User: The target is Translation elongation factor EFG/EF2 domain-containing protein, from Nocardiopsis.

Target sequence: MGDPLPPLPRPVRGVHVRAVLQTACPGYFALVWLDAEPGHGGTDMEFADGLPDTSPREFLPAEFRSAFAKGVREGLARLGGGRSPYAVRIVLRDALWSEIDSNTRSFEAAGGYAATEILACVREGRDPRPAGLGARPDRPAPAMPRDHRRARTYPDAGPTD

Starting minibinder: SRIIRFFSRYPIYFKLMSKEEAKELIESFRRKAAKIPDDDDDDMQDLKDEFMIELKRIIYRNR

A model of the two together, with the target as the first chain:
């Protein structure tokens, strides 16, 4: 705990991380999409659940959300030499989990990978690349499951509708 | 088989879609998986990721 931290210098949007190892039990399985924004106030990290709210359990169990947030917070502190270098707001956009292969350690690891990528983007002045165990950083991040595009045959044209 | 075991890992997603949607997706996965050699873990993982993403897309579409 210390004095207020400077905010993350700029948003880092479109972060995608994976912690996937499904070779034997126990495994790892976490796929997460998130944005990092400048934080507010005197906390090192804010966590916002941006998942669509149709049913909390099928989108991500609460313990995995908590584990991911813990992984980011601890990762930022570790990479900052004991405390986060910035105040950060993390917005969870989507995630995948497996009832069999996911555990809190999967999501903690994914959080650490997110912290590493966020800070690398700020330091290097670049956009995020896929990060974590099994990621291919030189490929584009896969589209979020929630980000499906439909042909423009259904909606009317106006945003006022 | 490995196909049955794959789907048994994700029952929550299948509860949230129609039986027809699930059947079509499972059959598509089975056909593609049958063409992947048993020792090609990278291609199998890519296929599994593709179907996991599609599972959740269907759930979003159905709301």
């Amino acid at each position: 705990m210390g004095d207020p931290l400077p905010p993350l210098p700029r948003p880092v949007r479109g972060v995608h991380v994976r912690a996937v190892l499904q070779t034997a039990c126990p495994g790892y399985f976490a796929l997460v999409w998130l944005d990092a924004e400048p934080g507010h106030g005197g906390t090192d990290m804010e966590f916002a659940d941006g998942l669509p709210d149709t049913s909390p359990r099928e989108f991500l169990p609460a313990e995995f959300r908590s584990a991911f947030a813990k992984g980011v917070r601890e990762g930022l502190a570790r990479l900052g030499g004991g405390r986060s270098p910035y105040a950060v707001r993390i917005v969870l956009r989507d995630a995948l989990w497996s009832e069999i292969d996911s555990n809190t350690r999967s999501f903690e690891a994914a959080g650490g990978y997110a912290a590493t990528e966020i800070l690398a983007c700020v330091r290097e002045g670049r956009d995020p690349r896929p990060a974590g165990l099994g990621a291919r950083p030189d490929r584009p991040a896969p589209a979020m499951p929630r980000d499906h595009r439909r042909a423009r045959t259904y909606p009317d044209a106006g945003p006022t509708d | 088989s490995r196909i049955i075991r794959f789907f048994s890992r994700y029952p929550i997603y299948f509860k949230l879609m129609s039986k027809e949607e699930a059947k079509e997706l499972i059959e598509s996965f089975r056909r593609k998986a049958a063409k992947i050699p048993d020792d090609d873990d990278d291609d199998m993982q890519d296929l599994k990721d593709e179907f996991m993403i599609e599972l959740k897309r269907i759930i979003y579409r159905n709301r």

All structures and effects on binding here are computed predictions rather than measurements.

Good or bad for binding: P11E+I12L+K56F?

Model: Bad, by prediction. In the parent, here the starting design, binder P11 and I12 rest against target E99, while binder K56 forms a salt bridge with target D94. Phenylalanine cannot form that bridge, but the variant has no reliable pose, and no single edit can be blamed.

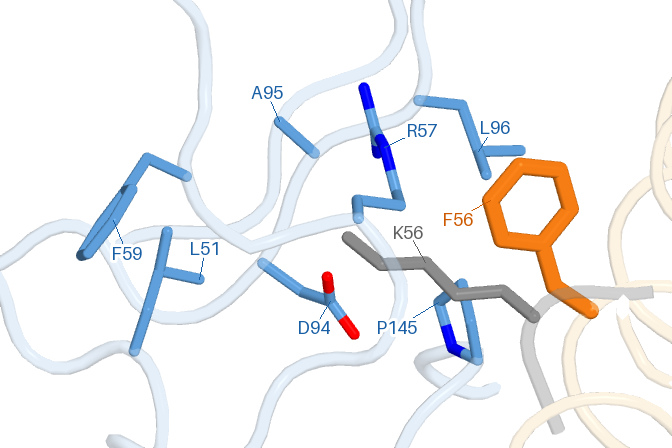
Binder edit K56F, with the old side chain gray, the new one orange, and target residues including F59, D94 and L96 blue. Each close-up shows one of several predicted models, with close polar atoms joined by dashes; a bond that most other predictions lack is treated as absent in the text.

User: Does R9E+Q45R+R57N tend to improve or spoil binding?

Model: It tends to spoil predicted binding. Binder R9 pairs with target D101, whereas binder Q45 and R57 only graze the target. Glutamate at position 9 may repel that aspartate, though the variant's placement is too uncertain to tell.

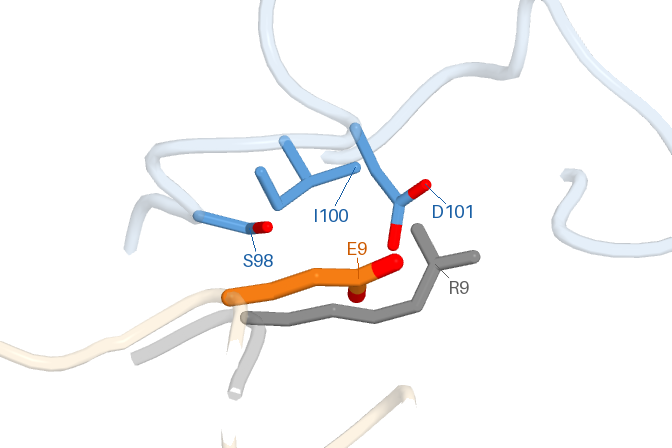
R9E laid onto the parent's pose, beside target S98, I100 and D101.

User: Would Y10H+Q45S+I53F be preferred over the parent for engaging the target?

Model: No, the parent is predicted to bind better. Binder Y10 lies against target S98, and binder I53 sits among target W33, P142 and P145. A phenyl ring might crowd that nonpolar patch, but there is no dependable pose to confirm it.

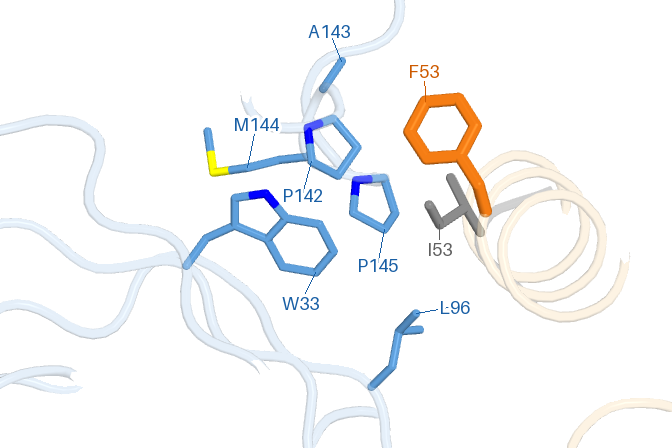
I53F laid onto the parent's pose, near target W33, P142 and P145.

User: What would you expect Y13F+I53L+R57S to do to binding strength, if anything?

Model: Probably weaken it, according to the prediction. Binder Y13 hydrogen-bonds to the backbone of target W97, and phenylalanine lacks its hydroxyl. Leucine keeps binder position 53 nonpolar but changes its shape. The new contacts are unresolved, so the cause stays open.

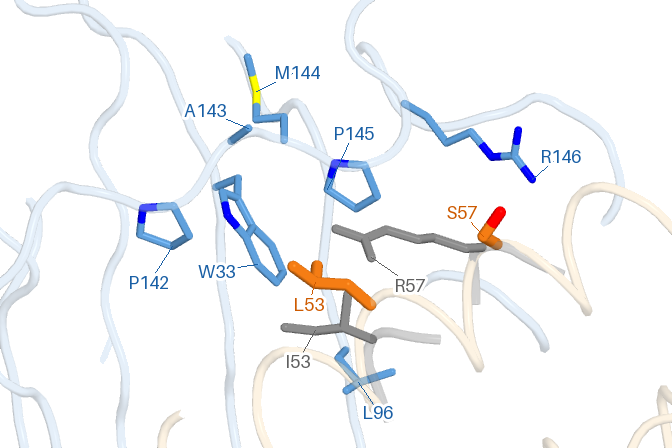
I53L+R57S near target W33, M144 and P145.

User: Assume R9V+Y60E+R61T is introduced. Is binding predicted to drop?

Model: Yes, it is predicted to drop. Binder Y60 hydrogen-bonds to target D94 and leans on target P52, P145 and R146, while binder R61 has no steady partner. A glutamate near target D94 is plausibly unfavorable, although the variant cannot be placed with confidence.

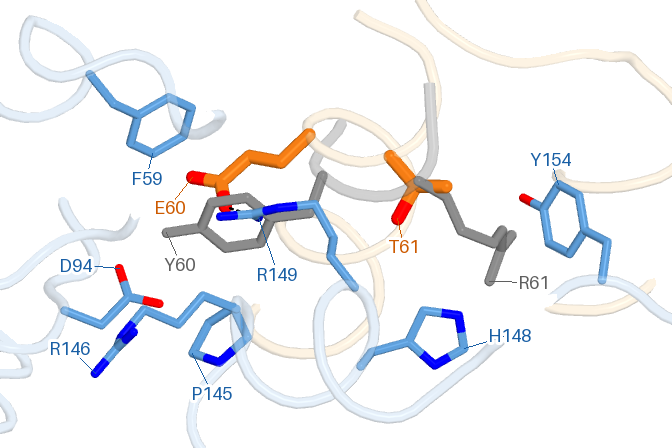
Y60E+R61T near target D94, R146 and R149.

User: Is R9M+I12N+Y60V good or bad for binding?

Model: Bad, as modelled, and no clear pose emerges. Binder I12, which touches target E58, W97 and E99, turns polar. The other edits remove the groups that bond to target D101 and D94. Any of these could contribute.

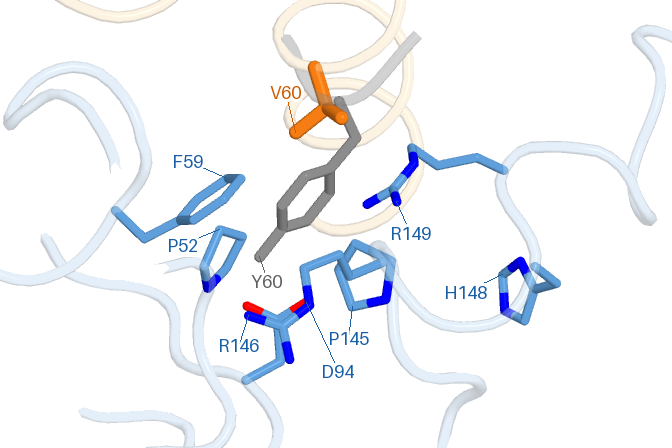
Y60V near target P52, D94 and P145.

User: Does Y10W+K56M+Y60R improve binding or spoil it?

Model: It is predicted to spoil it. The edits enlarge the binder ring beside target S98 and replace both binder side chains that bond to target D94. Without a trustworthy pose, the contacts cannot explain the result.

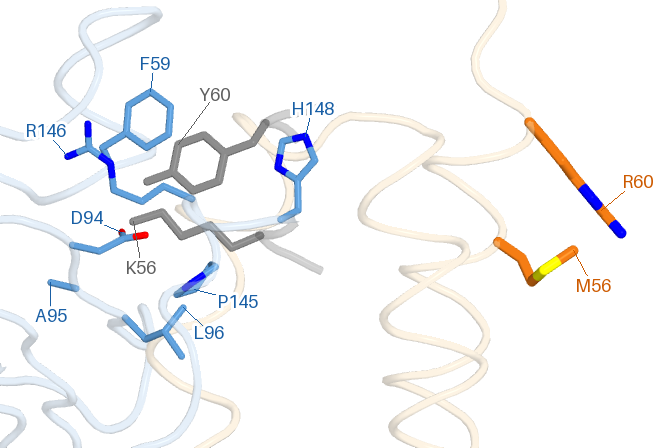
K56M+Y60R laid onto the parent's pose, near target F59, D94 and P145.

User: Would I12V+K56F+Y60R be preferred over the parent?

Model: No, predicted binding is better for the parent. Valine shortens the binder side chain beside target E99. Phenylalanine may be too bulky where binder K56 runs between target F59, L96 and P145, but the variant's own arrangement is uncertain.

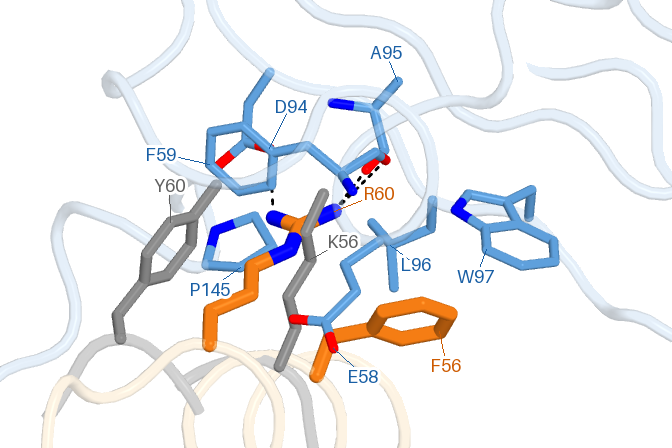
K56F+Y60R near target F59, D94 and L96.

User: What should Y13W+I53M+K56I do to the strength of binding?

Model: It is expected to weaken it. Binder Y13 and K56 hydrogen-bond to the target backbone at W97 and A95, and both are replaced, while flexible methionine takes over from the branched isoleucine against target W33. No settled pose shows which change matters.

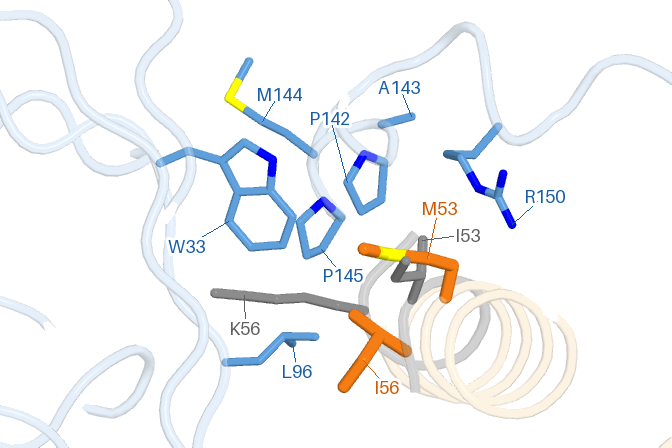
I53M+K56I near target W33, L96 and P145.

User: Suppose P11N is introduced alone. Is binding predicted to drop?

Model: No, it is predicted to stay level, so the parent is kept. Binder P11 rests on target E99, whereas asparagine finds no steady partner. Contacts elsewhere with target P52, E58 and F59 also lapse, suggesting that neither these nor the proline are essential.

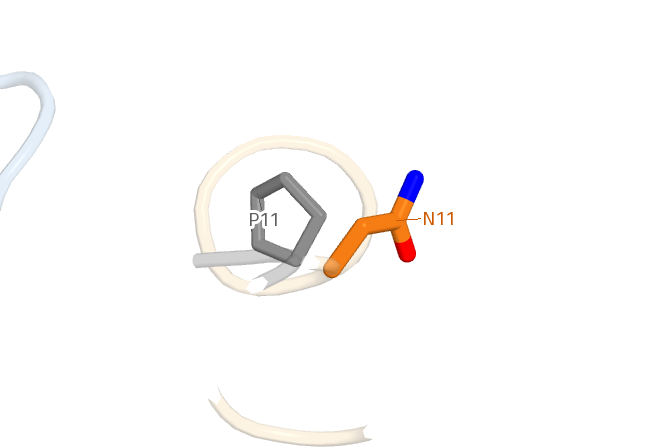
P11N with the old binder laid onto the new pose, and no target residue near enough to draw.

User: Good or bad for binding: M52A?

Model: Good, with a large predicted gain, and this variant becomes the parent. Binder M52, in helix 3, only brushes target L96, and alanine only brushes target F29 and L96. Those contacts do not explain the gain. One possibility is that the smaller side chain lets the helix settle better against the target.

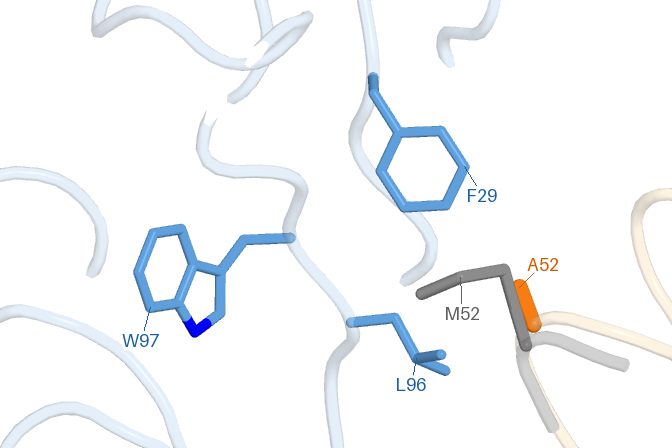
M52A near target F29, L96 and W97.

User: Does Y13K+Q45N+Y60R tend to improve or spoil binding?

Model: It tends to improve predicted binding, and all three edits are carried forward. In this parent, binder Y13 only skims the target. Lysine there forms a salt bridge with target E99 and a hydrogen bond to the backbone of target W97.

Binder R60 trades tyrosine's hydrogen bond and much of its packing for salt bridges with target D53 and D94. Binder N45 stays against target R18 but loses glutamine's bond to the backbone of target G134. Placing positive charges by acidic target residues probably helps, though no edit is isolated.

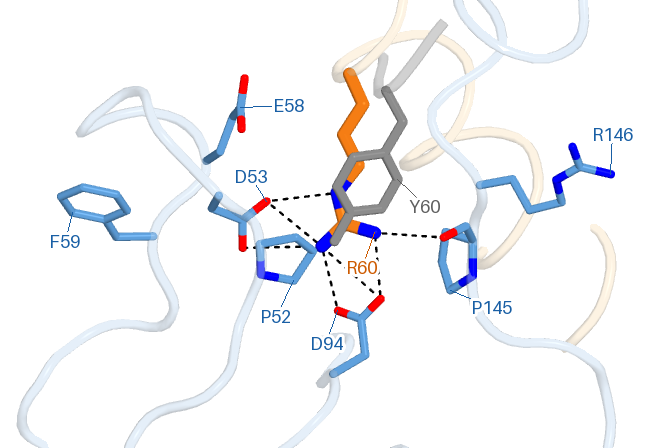
Y60R near target P52, D53, D94 and P145.

User: Would Y10W+P11Q+K56V be preferred over this parent?

Model: Yes, it is predicted to bind better and becomes the parent. Binder W10 keeps the contact with target S98 and also reaches target F29, while binder Q11 makes less contact than proline. Binder V56 gives up lysine's salt bridges with target D53 and D94 but stays against target L96 and P145.

With binder R60 pairing with target D94, a small nonpolar residue may suffice at 56. Y10W and Y60R also appear together in an earlier, poorer variant, so their value seems to depend on the accompanying edits.

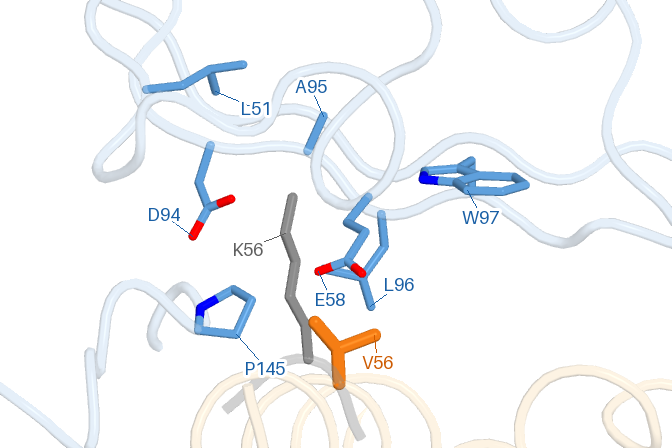
K56V near target D94, L96 and P145.

User: What would you expect from I12P, if anything?

Model: Probably nothing: predicted binding is about the same, and the parent stays. Proline keeps binder I12's contact with target E99 and adds target I100, with no evident benefit.

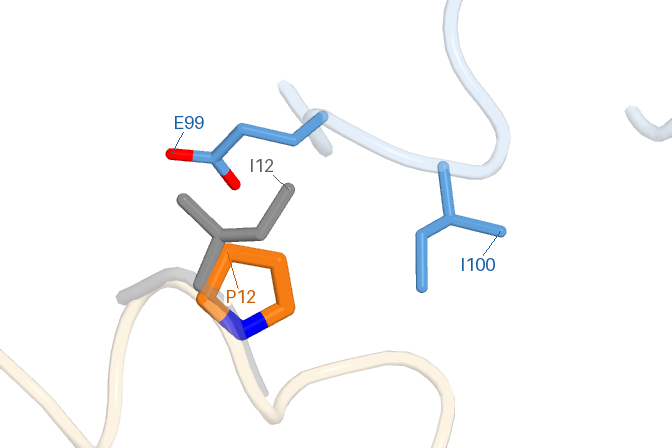
I12P beside target E99 and I100.

User: Assume Q11R is introduced. Is binding predicted to fall?

Model: No, it is predicted to hold level, and the edit is not kept. Arginine lies more fully against target I100 than binder Q11 does, but gains no charged partner. As with P11N, the position appears to contribute little.

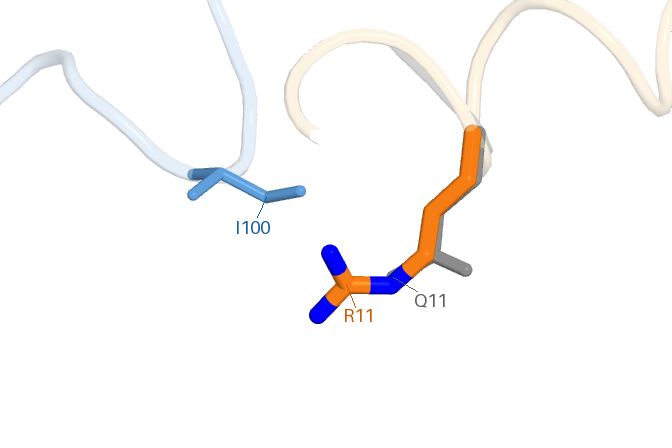
Q11R beside target I100.

User: Is F6V+R9L+D42G good or bad for binding?

Model: Neither, by prediction, so the parent remains. Binder L9 loses arginine's salt bridge with target D101 and its bonds to the backbone of target Q22 and A24, but settles against target F29 and S98, which may compensate. Binder V6 loses only a glancing contact with target Q22, and binder G42 meets target R136 through its backbone.

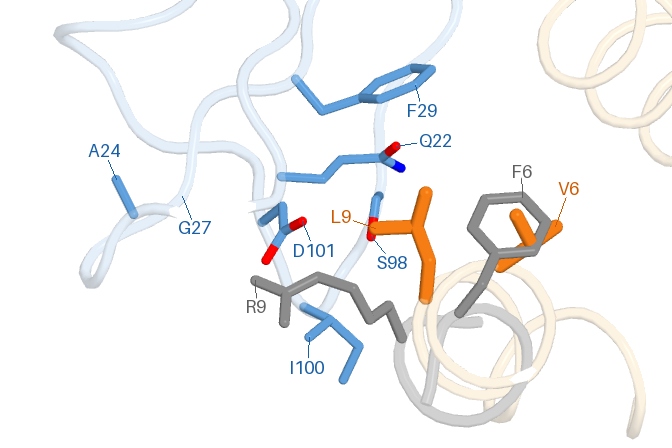
F6V+R9L near target Q22, F29, S98 and D101.

User: Does N45E+I53S+R63I tend to improve or spoil binding?

Model: It is predicted to spoil it badly, leaving no reliable pose. In the parent, binder I53 nestles among target W33, L96, P142 and P145, binder R63 pairs with target E58, and binder N45 touches target R18. Small, polar serine seems a poor match for the nonpolar patch, though the other edits may share the blame.

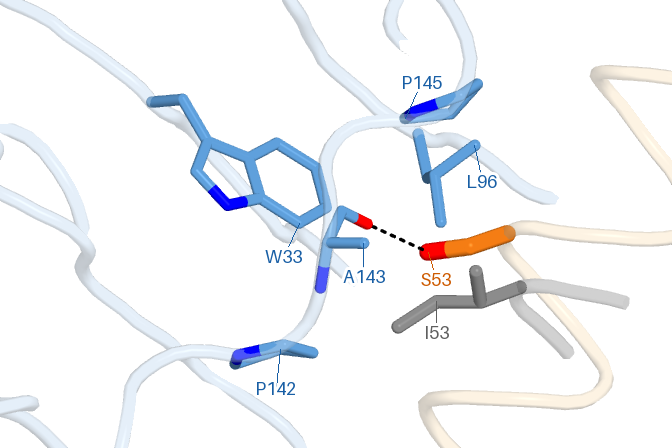
I53S near target W33, L96, P142 and P145.

User: Would D42G alone be preferred over the parent?

Model: No, neither is predicted to bind better, and the parent stays. Binder D42 lies against target R136 without a salt bridge, and glycine substitutes a backbone hydrogen bond. Binder D43 and D46 already pair with that arginine, which may make this aspartate dispensable.

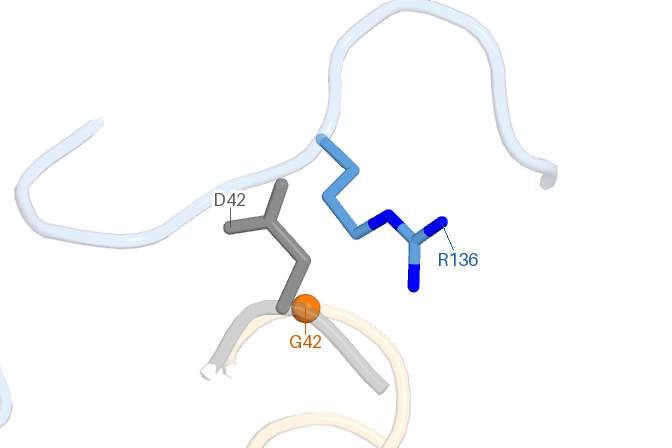
D42G beside target R136.

User: What would you expect R9Q+N45Y+D49Y to do to binding strength?

Model: Weaken it greatly, according to the prediction, so the edits are dropped. Binder Y49 still touches target R18 and L31, but a hydrogen bond replaces aspartate's salt bridge with R18. Binder Y45 moves from target R18 to Q22, and binder Q9 loses the bridge with target D101.

Binder D46 picks up a bridge with target R18, apparently without making up the loss. Since the variant containing R9L holds level, the tyrosines are the likelier cause, though neither is tested alone.

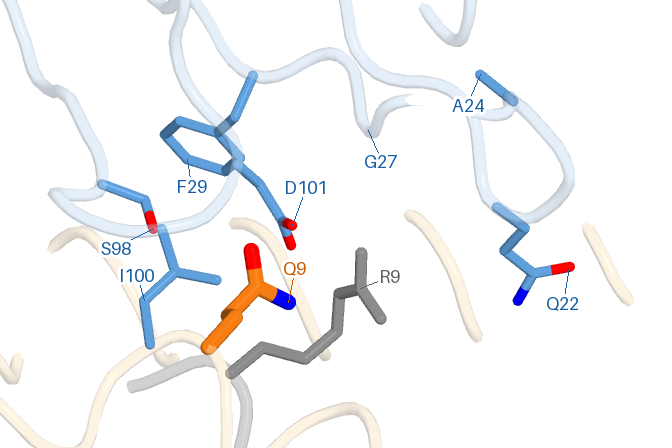
R9Q near target Q22, A24, S98 and D101.

User: Which design is best overall, and what does this target want from a binder?

Model: The best carries Y10W+P11Q+Y13K+Q45N+M52A+K56V+Y60R and is predicted to bind far better than the start.

Final sequence: SRIIRFFSRWQIKFKLMSKEEAKELIESFRRKAAKIPDDDDDDMNDLKDEFAIELVRIIRRNR

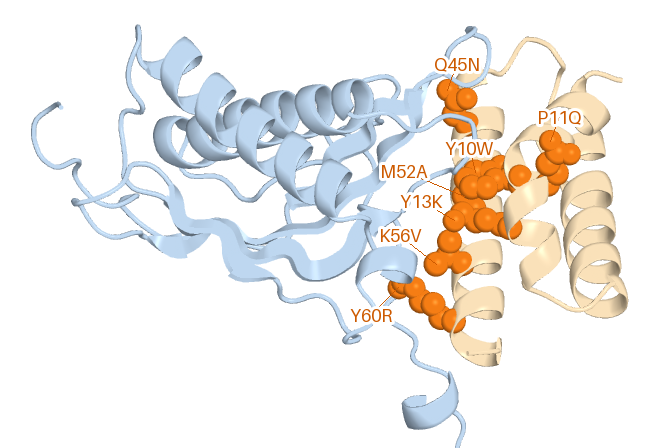
The whole final complex, with the target pale blue, the binder pale orange, and side chains that differ from the start as orange spheres.

The predictions favor a compact nonpolar center on binder helix 3. Alanine at 52 is the one gain traced to a single edit. Beside it, binder I53 and V56 cover target L96 and P145, with I53 also reaching target W33 and P142.

Around that center they favor complementary charges. Binder D43, D46 and D49 face the basic target residues R136, R139 and R18, while binder R60 and R63 pair with target D94 and E58. On helix 1, binder K13 pairs with target E99, and the large ring of binder W10 meets target F29. Binder positions 6, 9, 11, 12 and 42 each tolerate some change.

The predictions argue against restoring methionine at 52. Less certainly, because these edits come in combinations, they also disfavor replacing binder I53, placing phenylalanine at 56 or an acid at 60, and putting tyrosines at 45 and 49 beside target R18.